Researcher: The site on the terminase small subunit is a long helical surface where leucines and methionines lie among charged side chains, so a binder has to cover greasy patches while accommodating their polar neighbours. Our starting point is a 64-residue minibinder.

Target: MPVSSKPRKKSVGNPKAQETTAIRWDELREPIENCELLLGTLGAAIYQATQPCRLRLTQNKRDEFVALSTSTNKDLTELQTELTTIKNSITPMYGKEVDEQSILLQYNYGMSLMNILERASDILRPDVARLSQLRVEGMENQIRFANSVKSQGATEA

Starting binder: MKKERREKLRKLKEEIYKLAENKDPESAAKSPKILKKYSQAKAEEVKEELKEIFGFGFFFFFFF

Co-folded model of the target and the binder:
């Protein structure tokens, strides 16, 4: 009796055991890519918010800006490292089916990706918003100072 | 709409956590498709929020 296919891992005469659905490790490819896009987008925002600029801020707000600049870069790096570790664990398995024993492992990798997404959105994003707020405030204060000098000269002349 | 997107994200998150409560392989096998939708929507949410903070053309403002 001919078997269905010798190259298949089901070469033992059990062709009817073919399941209707097969879960593949590739199912995590797009979630990983979406995490990379999200972290890359946040990284670009942090870079823009922390570029050198003339800022007029109180000492407390300047200290806050410096502290947030340091912590957001550290937090981003940590998340990117975690994502890279997960990506390196999963990428060699692309092209393979997830066997029954590994379905919960795939789920757990997925939950780790979700954890990265939520930490980026709930923790890092508010800090980036605060960095932008401080930068805008410092730039506006600098503009107000310059205008106040001009107004004194114009009014008194 | 921001409200519609937040509601979609909330429902997808609940679906993923509901699968964790079952802890069986058949339920767990459904999670990658839900996670794909969730991760895509979350990345879009963050992109739109950053566009509001930094303005349109946000990626080109790196050097201004």
């Amino acid at each position: 009796m001919p078997v269905s296919s010798k190259p298949r891992k089901k070469s033992v005469g059990n062709p009817k055991a073919q399941e209707t659905t097969a879960i593949r490790w590739d199912e995590l490819r797009e979630p990983i890519e979406n995490c990379e896009l999200l972290l890359g987008t946040l990284g670009a925002a942090i870079y823009q918010a922390t570029q050198p600029c003339r800022l007029r801020l109180t000492q407390n707000k300047r200290d806050e800006f410096v502290a947030l600049s340091t912590s957001t870069n550290k937090d981003l790096t940590e998340l990117q490292t975690e994502l890279t570790t997960i990506k390196n664990s999963i990428t060699p398995m692309y092209g393979k089916e997830v066997d029954e024993q590994s379905i919960l492992l795939q789920y757990n990798y997925g939950m780790s990706l979700m954890n990265i997404l939520e930490r980026a959105s709930d923790i890092l994003r508010p800090d980036v918003a605060r960095l932008s707020q401080l930068r805008v405030e410092g730039m506006e204060n600098q503009i107000r100072f310059a205008n106040s000098v001009k107004s004194q000269g114009a009014t008194e002349a | 709409m921001k409200k519609e997107r937040r509601e979609k994200l909330r429902k997808l998150k609940e679906e993923i956590y509901k699968l964790a409560e079952n802890k069986d392989p058949e339920s767990a096998a459904k999670s990658p498709k839900i996670l794909k939708k969730y991760s895509q929507a979350k990345a879009e949410e963050v992109k739109e929020e950053l566009k509001e903070i930094f303005g349109f053309g946000f990626f080109f403002f790196f050097f201004f």

Modeller: Every structure and outcome here is computed, with no experimental confirmation. The binder's second helix runs along the site, while its first helix meets the target's Y107, M111, M114 and E118. Each step is compared with the template, the best design so far.

Researcher: If the binder carries S31→I, does it bind more strongly?

Modeller: Yes, binding is predicted to strengthen. On the second helix, serine touches only the target's Y107, while isoleucine also reaches M111. A branched hydrocarbon probably suits that aromatic and methionine surface better than a small hydroxyl. This becomes the template.

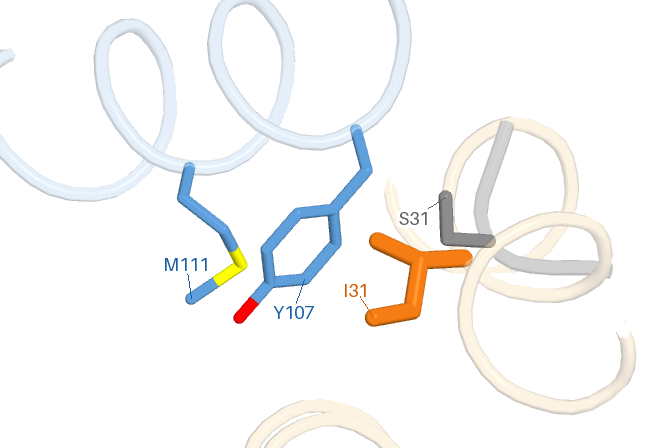
S31→I beside the target's Y107 and M111, with the old side chain gray, the new one orange and target residues blue. In every panel, a dashed line is a polar contact in that particular model; the discussion ignores those that don't recur across predictions.

Researcher: Is the V46→W variant a stronger binder?

Modeller: No, it is predicted to be far weaker. Farther along that helix, valine sits against the target's L38, L42 and R125. Tryptophan keeps these and adds L124 and a hydrogen bond to S121, but binder residues K42 and L50 each lose a contact. Its bulk may disturb the surrounding fit.

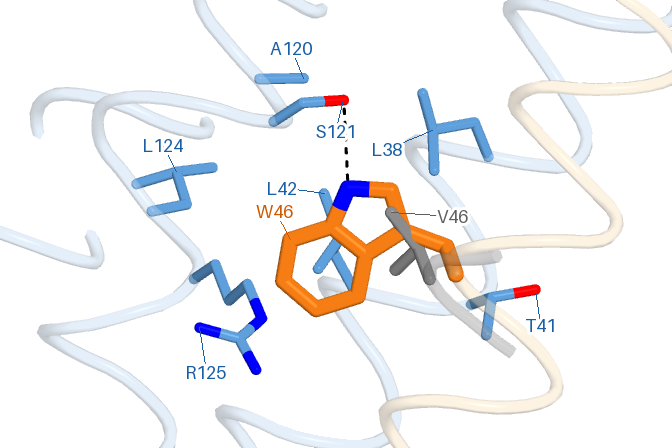
V46→W among the target's L38, L42, S121, L124 and R125.

Researcher: Evaluate K42→L, V46→T and F64→Y together: better, worse or equivalent?

Modeller: Better, by prediction. Leucine removes a positive charge near the target's R125 and adds L117 to the lysine's contacts with L38 and S121. Threonine keeps valine's packing and hydrogen-bonds to R125. The binder's last residue makes no lasting contact either way. Relieved repulsion and the new bond are both plausible causes, but cannot be separated. All three mutations enter the template.

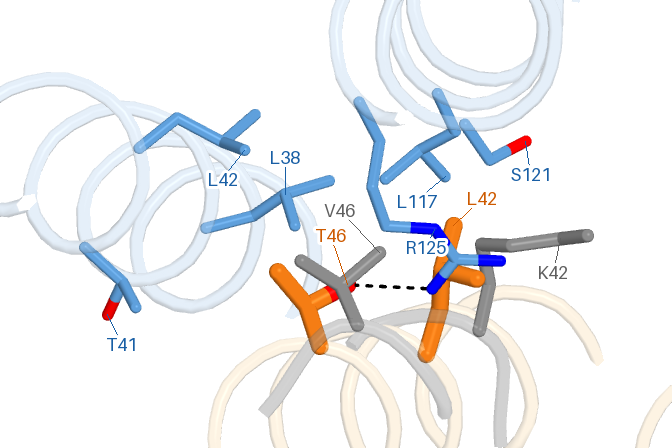
K42→L and V46→T near the target's L38, L117, S121 and R125.

Researcher: Is A28→L bad news for binding?

Modeller: Neither good nor bad, the prediction says. Early in the second helix, alanine and leucine both rest on the target's Y107, so the extra carbons find no new partner. The template keeps alanine.

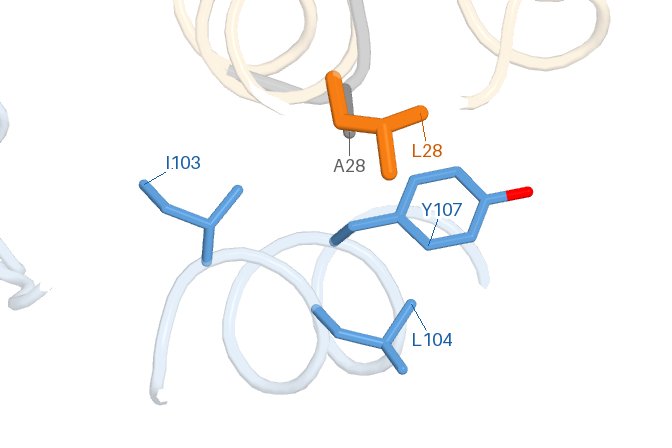
A28→L near the target's I103, L104 and Y107.

Researcher: Should L42→Y be avoided in the binder?

Modeller: Yes, predicted binding drops sharply. Tyrosine still meets the target's L117 and S121 but loses L38, and the binder's Y17 loses its hydrogen bond to E118. The rigid ring seems to fit between these target helices less well than leucine.

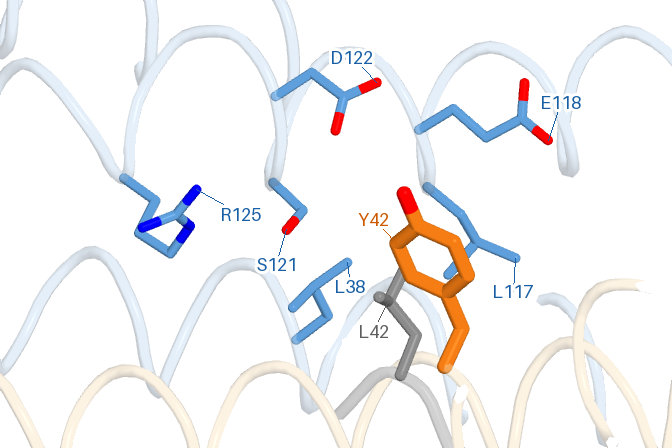
L42→Y beside the target's L38, L117 and S121.

Researcher: Would P32→Q strengthen binding?

Modeller: No, it is expected to weaken it. The binder's proline nestles against the target's E27, L28 and Q106, whereas glutamine holds only Q106, and nearby salt bridges rearrange. A compact nonpolar ring probably fills this spot better than a flexible amide.

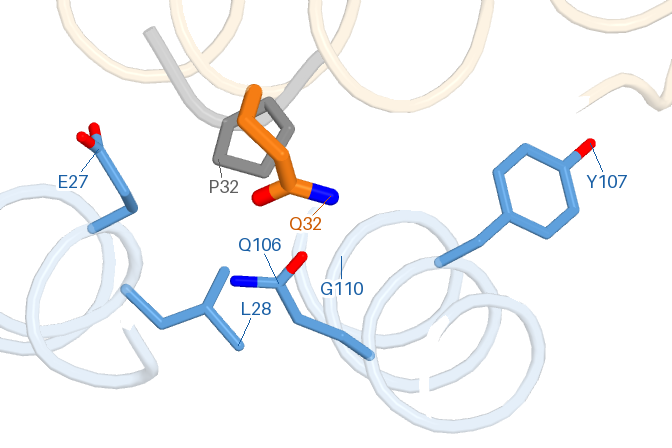
P32→Q beside the target's E27, L28 and Q106.

Researcher: Does L35→Y make a stronger binder?

Modeller: No, a much weaker one in the model. The binder's leucine lies against the target's P31, G110, L113 and M114. Tyrosine hydrogen-bonds to the G110 backbone but gives up L113, and binder residues I31 and P32 lose contacts too. I infer that the hollow over this glycine suits leucine's shape better than a ring.

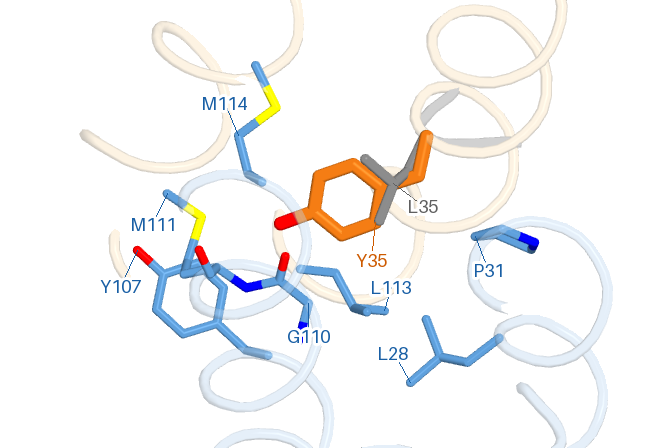
L35→Y among the target's P31, G110, L113 and M114.

Researcher: How does F58→A rate: better, worse or equivalent?

Modeller: Equivalent, as computed. This phenylalanine on the binder's third helix touches the target's A45, and alanine lets go of it. That outlying contact apparently matters little. The template is unchanged.

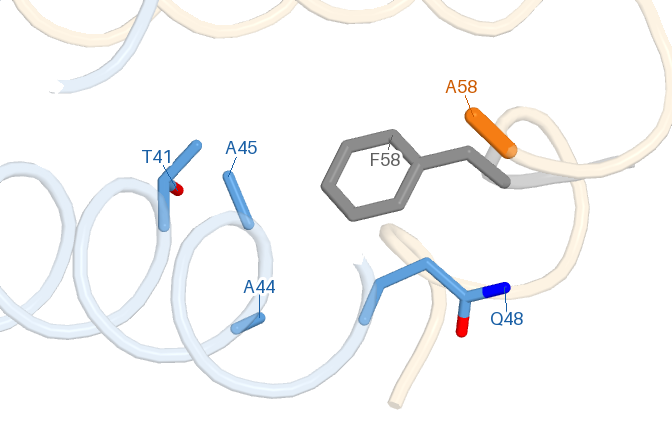
F58→A near the target's A44 and A45.

Researcher: Are L35→Y, A43→V and E49→V together bad news?

Modeller: Yes, predicted binding falls. Tyrosine again loses the target's L113, now reaching L28 and the Y107 backbone. Valine at 43 trades the target's L38 for N34, and valine at 49 forfeits the salt bridge to R125. The binder shifts, and its first helix loses contacts with M114. The contacts don't explain why the drop is milder than with L35→Y alone.

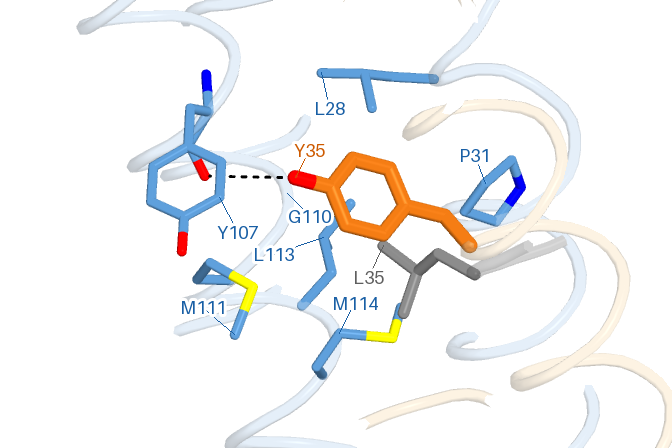
L35→Y near the target's L28, P31, Y107 and M114.

Researcher: Should we avoid combining A28→L, L35→Y and E45→D?

Modeller: Yes, modelled binding declines. Leucine now adds the target's I103 and L104, and aspartate preserves the salt bridge to R125. Tyrosine gains L28 and M111 but again lacks L113, while the binder's first helix sheds methionine contacts. Given its effect alone, tyrosine is the likeliest cause.

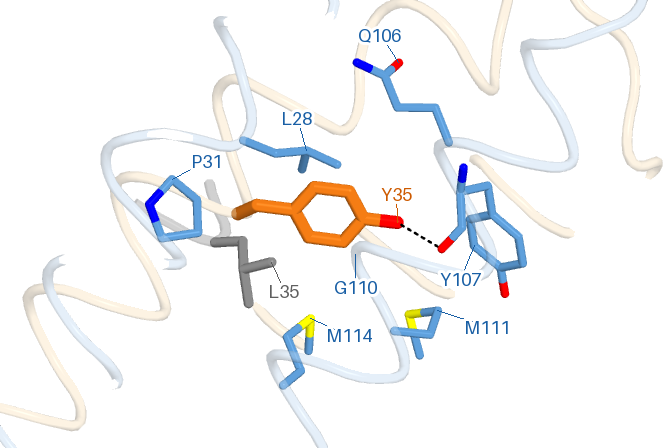
L35→Y near the target's L28, Y107, G110 and M111.

Researcher: With Y17→R, P32→Q and Q40→R, would binding get stronger?

Modeller: No, it is predicted to weaken greatly. On the first helix, Y17 covers the target's M111 and M114 and hydrogen-bonds to E118; arginine offers just a salt bridge to E118. Glutamine loses the target's L28. R40, replacing a residue that only grazes N34, pairs with the target's E30, while the binder's K36 loses that pairing. The drop exceeds that of P32→Q alone, perhaps because ion pairs cannot replace the tyrosine's packing.

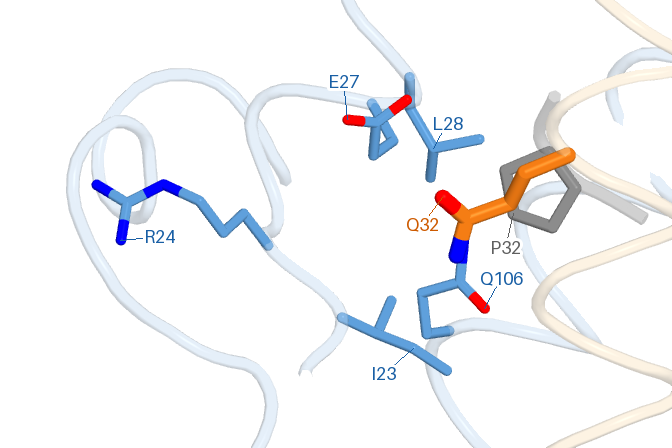
P32→Q near the target's E27, L28 and Q106.

Researcher: Is a variant with P32→Q, A43→V and T46→S stronger?

Modeller: No, it is computed to be weaker. Glutamine retains only the target's Q106, and valine adds N34. Serine keeps the hydrogen bond to R125 but loses threonine's packing on the target's L38 and L42. Since P32→Q is unfavorable alone, the cost of serine is uncertain.

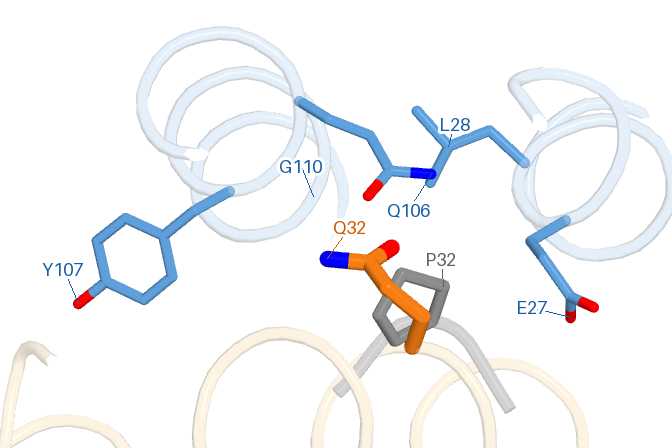
P32→Q beside the target's E27, L28 and Q106.

Researcher: Weigh Y17→R, L42→Y and T46→F against the template.

Modeller: Far worse, in the prediction. Arginine has no stable contact, and tyrosine again loses the target's L38. Phenylalanine reaches T41, A120 and L124 on the target but abandons R125, and the binder moves. L42→Y is very costly by itself, so the other two cannot be judged separately.

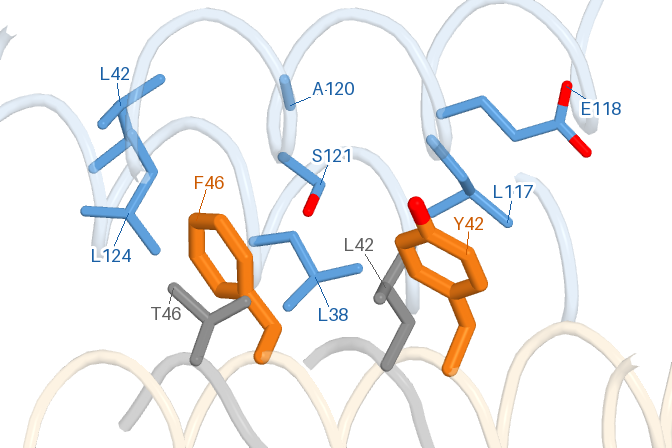
L42→Y and T46→F near the target's L38, L117, S121 and L124.

Researcher: Do I31→F, Y38→V and L42→Q spell trouble?

Modeller: Yes, binding is expected to suffer. Phenylalanine adds the target's G110, but valine keeps only M114 of the tyrosine's partners, losing L117, and glutamine loses the target's L38. Thinner coverage of these leucines may be responsible, though no mutation is isolated.

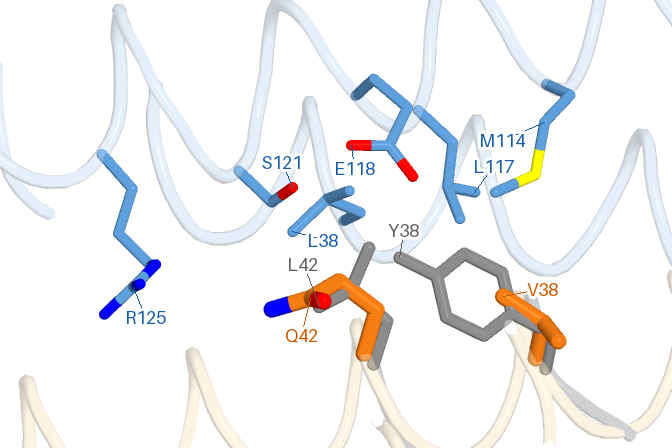
Y38→V and L42→Q near the target's L38, M114 and L117.

Researcher: Should A43→V on its own be avoided?

Modeller: Not necessarily; it is predicted to be neutral. Valine keeps alanine's contacts with the target's L37 and L38 and adds N34, while the binder's K36 loses a backbone hydrogen bond to N34. Gains and losses may cancel. Alanine stays.

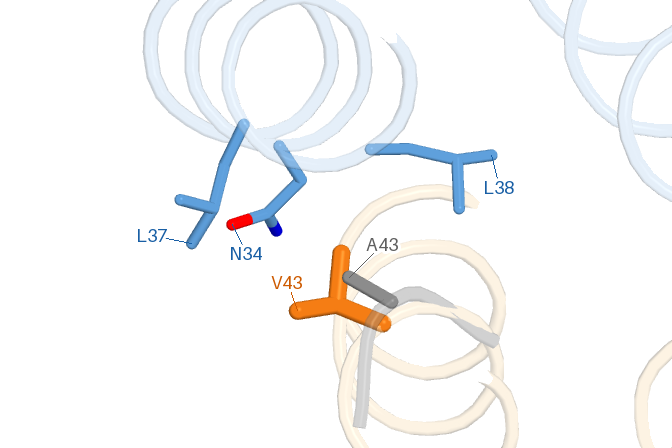
A43→V beside the target's N34, L37 and L38.

Researcher: Would the binder hold more tightly with F63→S?

Modeller: No, predicted binding stays about the same. This phenylalanine in the binder's tail leans on the target's T41, and serine does not. That contact looks dispensable, and the template stands.

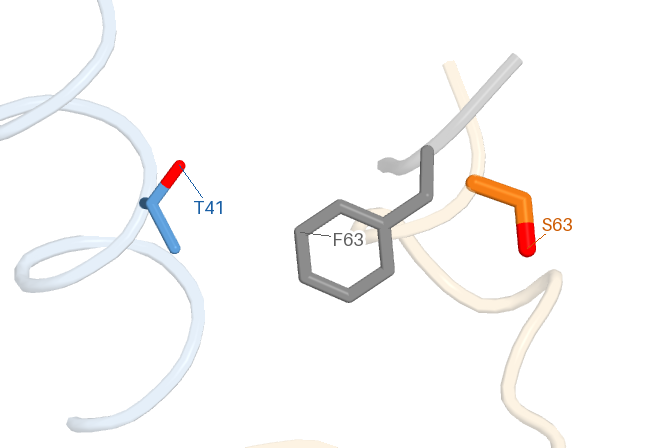
F63→S near the target's T41.

Researcher: Is the variant with E26→R, K36→R and F54→L stronger?

Modeller: No, it is modelled to bind about as well. Binder position 26 stays clear of the target, and arginine at 36 preserves lysine's salt bridge to E30. At the second helix's end, leucine keeps the target's A45 but loses Q48, A49 and S132. That end appears tolerant, unless the mutations offset one another. None is carried forward.

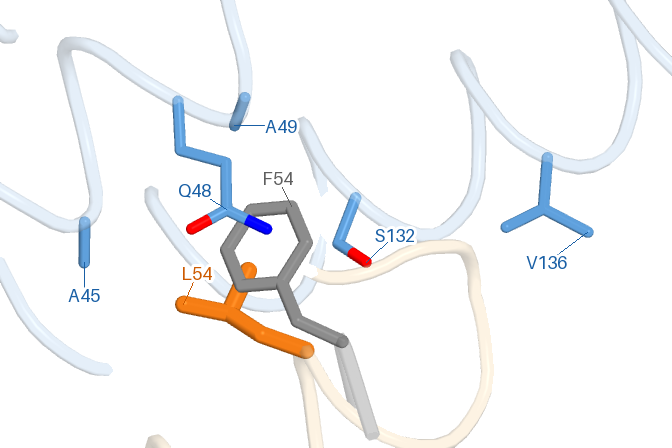
F54→L near the target's A45, Q48, A49 and S132.

Researcher: Evaluate P32→S, A43→W and L50→G: better, worse or equivalent?

Modeller: Worse, by prediction. Serine hydrogen-bonds to the target's Q106 but loses proline's packing on E27 and L28. Tryptophan keeps the target's L37 and L38 and adds a hydrogen bond to T41. Glycine gives up leucine's contacts with T41 and A45, and generally destabilizes helices. Lost packing plausibly outweighs the new bonds, though the blame cannot be divided.

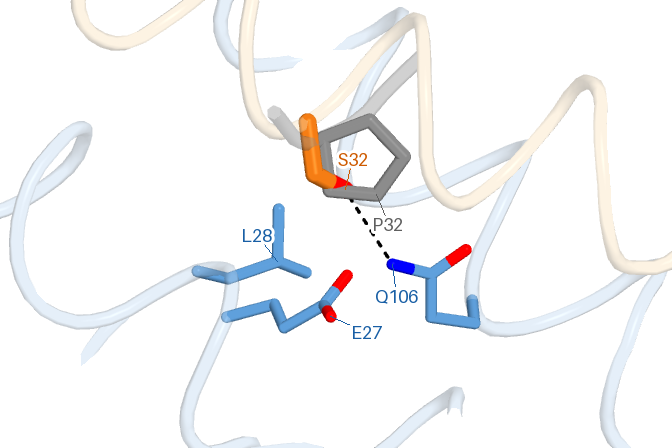
P32→S beside the target's E27, L28 and Q106.

Researcher: Which design comes out best overall?

Modeller: The one carrying S31→I, K42→L, V46→T and F64→Y. It is predicted to bind better than the start, with a confidently modelled interface.

Final binder: MKKERREKLRKLKEEIYKLAENKDPESAAKIPKILKKYSQALAEETKEELKEIFGFGFFFFFFY

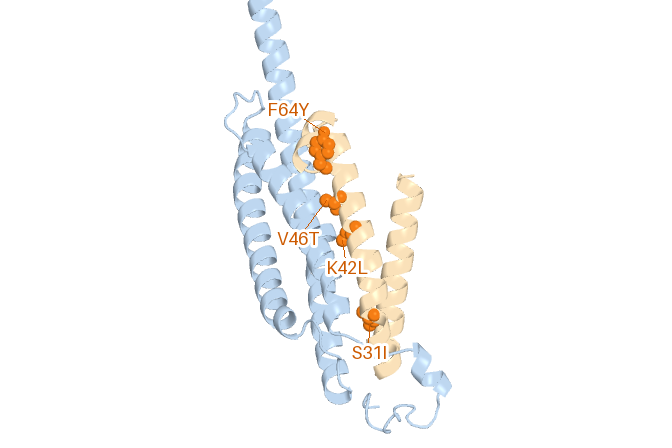
The final complex, with the target pale blue, the binder pale orange and side chains that differ from the start as orange spheres.

Researcher: What does this target want from a binder?

Modeller: The predictions favor closely fitting nonpolar side chains along the second helix: I31 against the target's Y107 and M111, P32 against L28, L35 over G110 and L113, and L42 between the target's L38 and L117. Binder position 46 seems to suit a small branched residue, with threonine able to hydrogen-bond to R125. The binder's Y17, Y38 and L50 look worth keeping, though they change only in combinations. Around this core, the binder's K13, K33 and K36 pair with target glutamates, and its E45 and E49 with R125.

Binder positions 28 and 43 tolerate modest growth, and the rings at 58 and 63 each seem expendable. The predictions argue against tyrosine at 35 or 42, tryptophan at 46, and glutamine in place of P32. Above all, they disfavor giving up snug nonpolar packing for an extra hydrogen bond or salt bridge.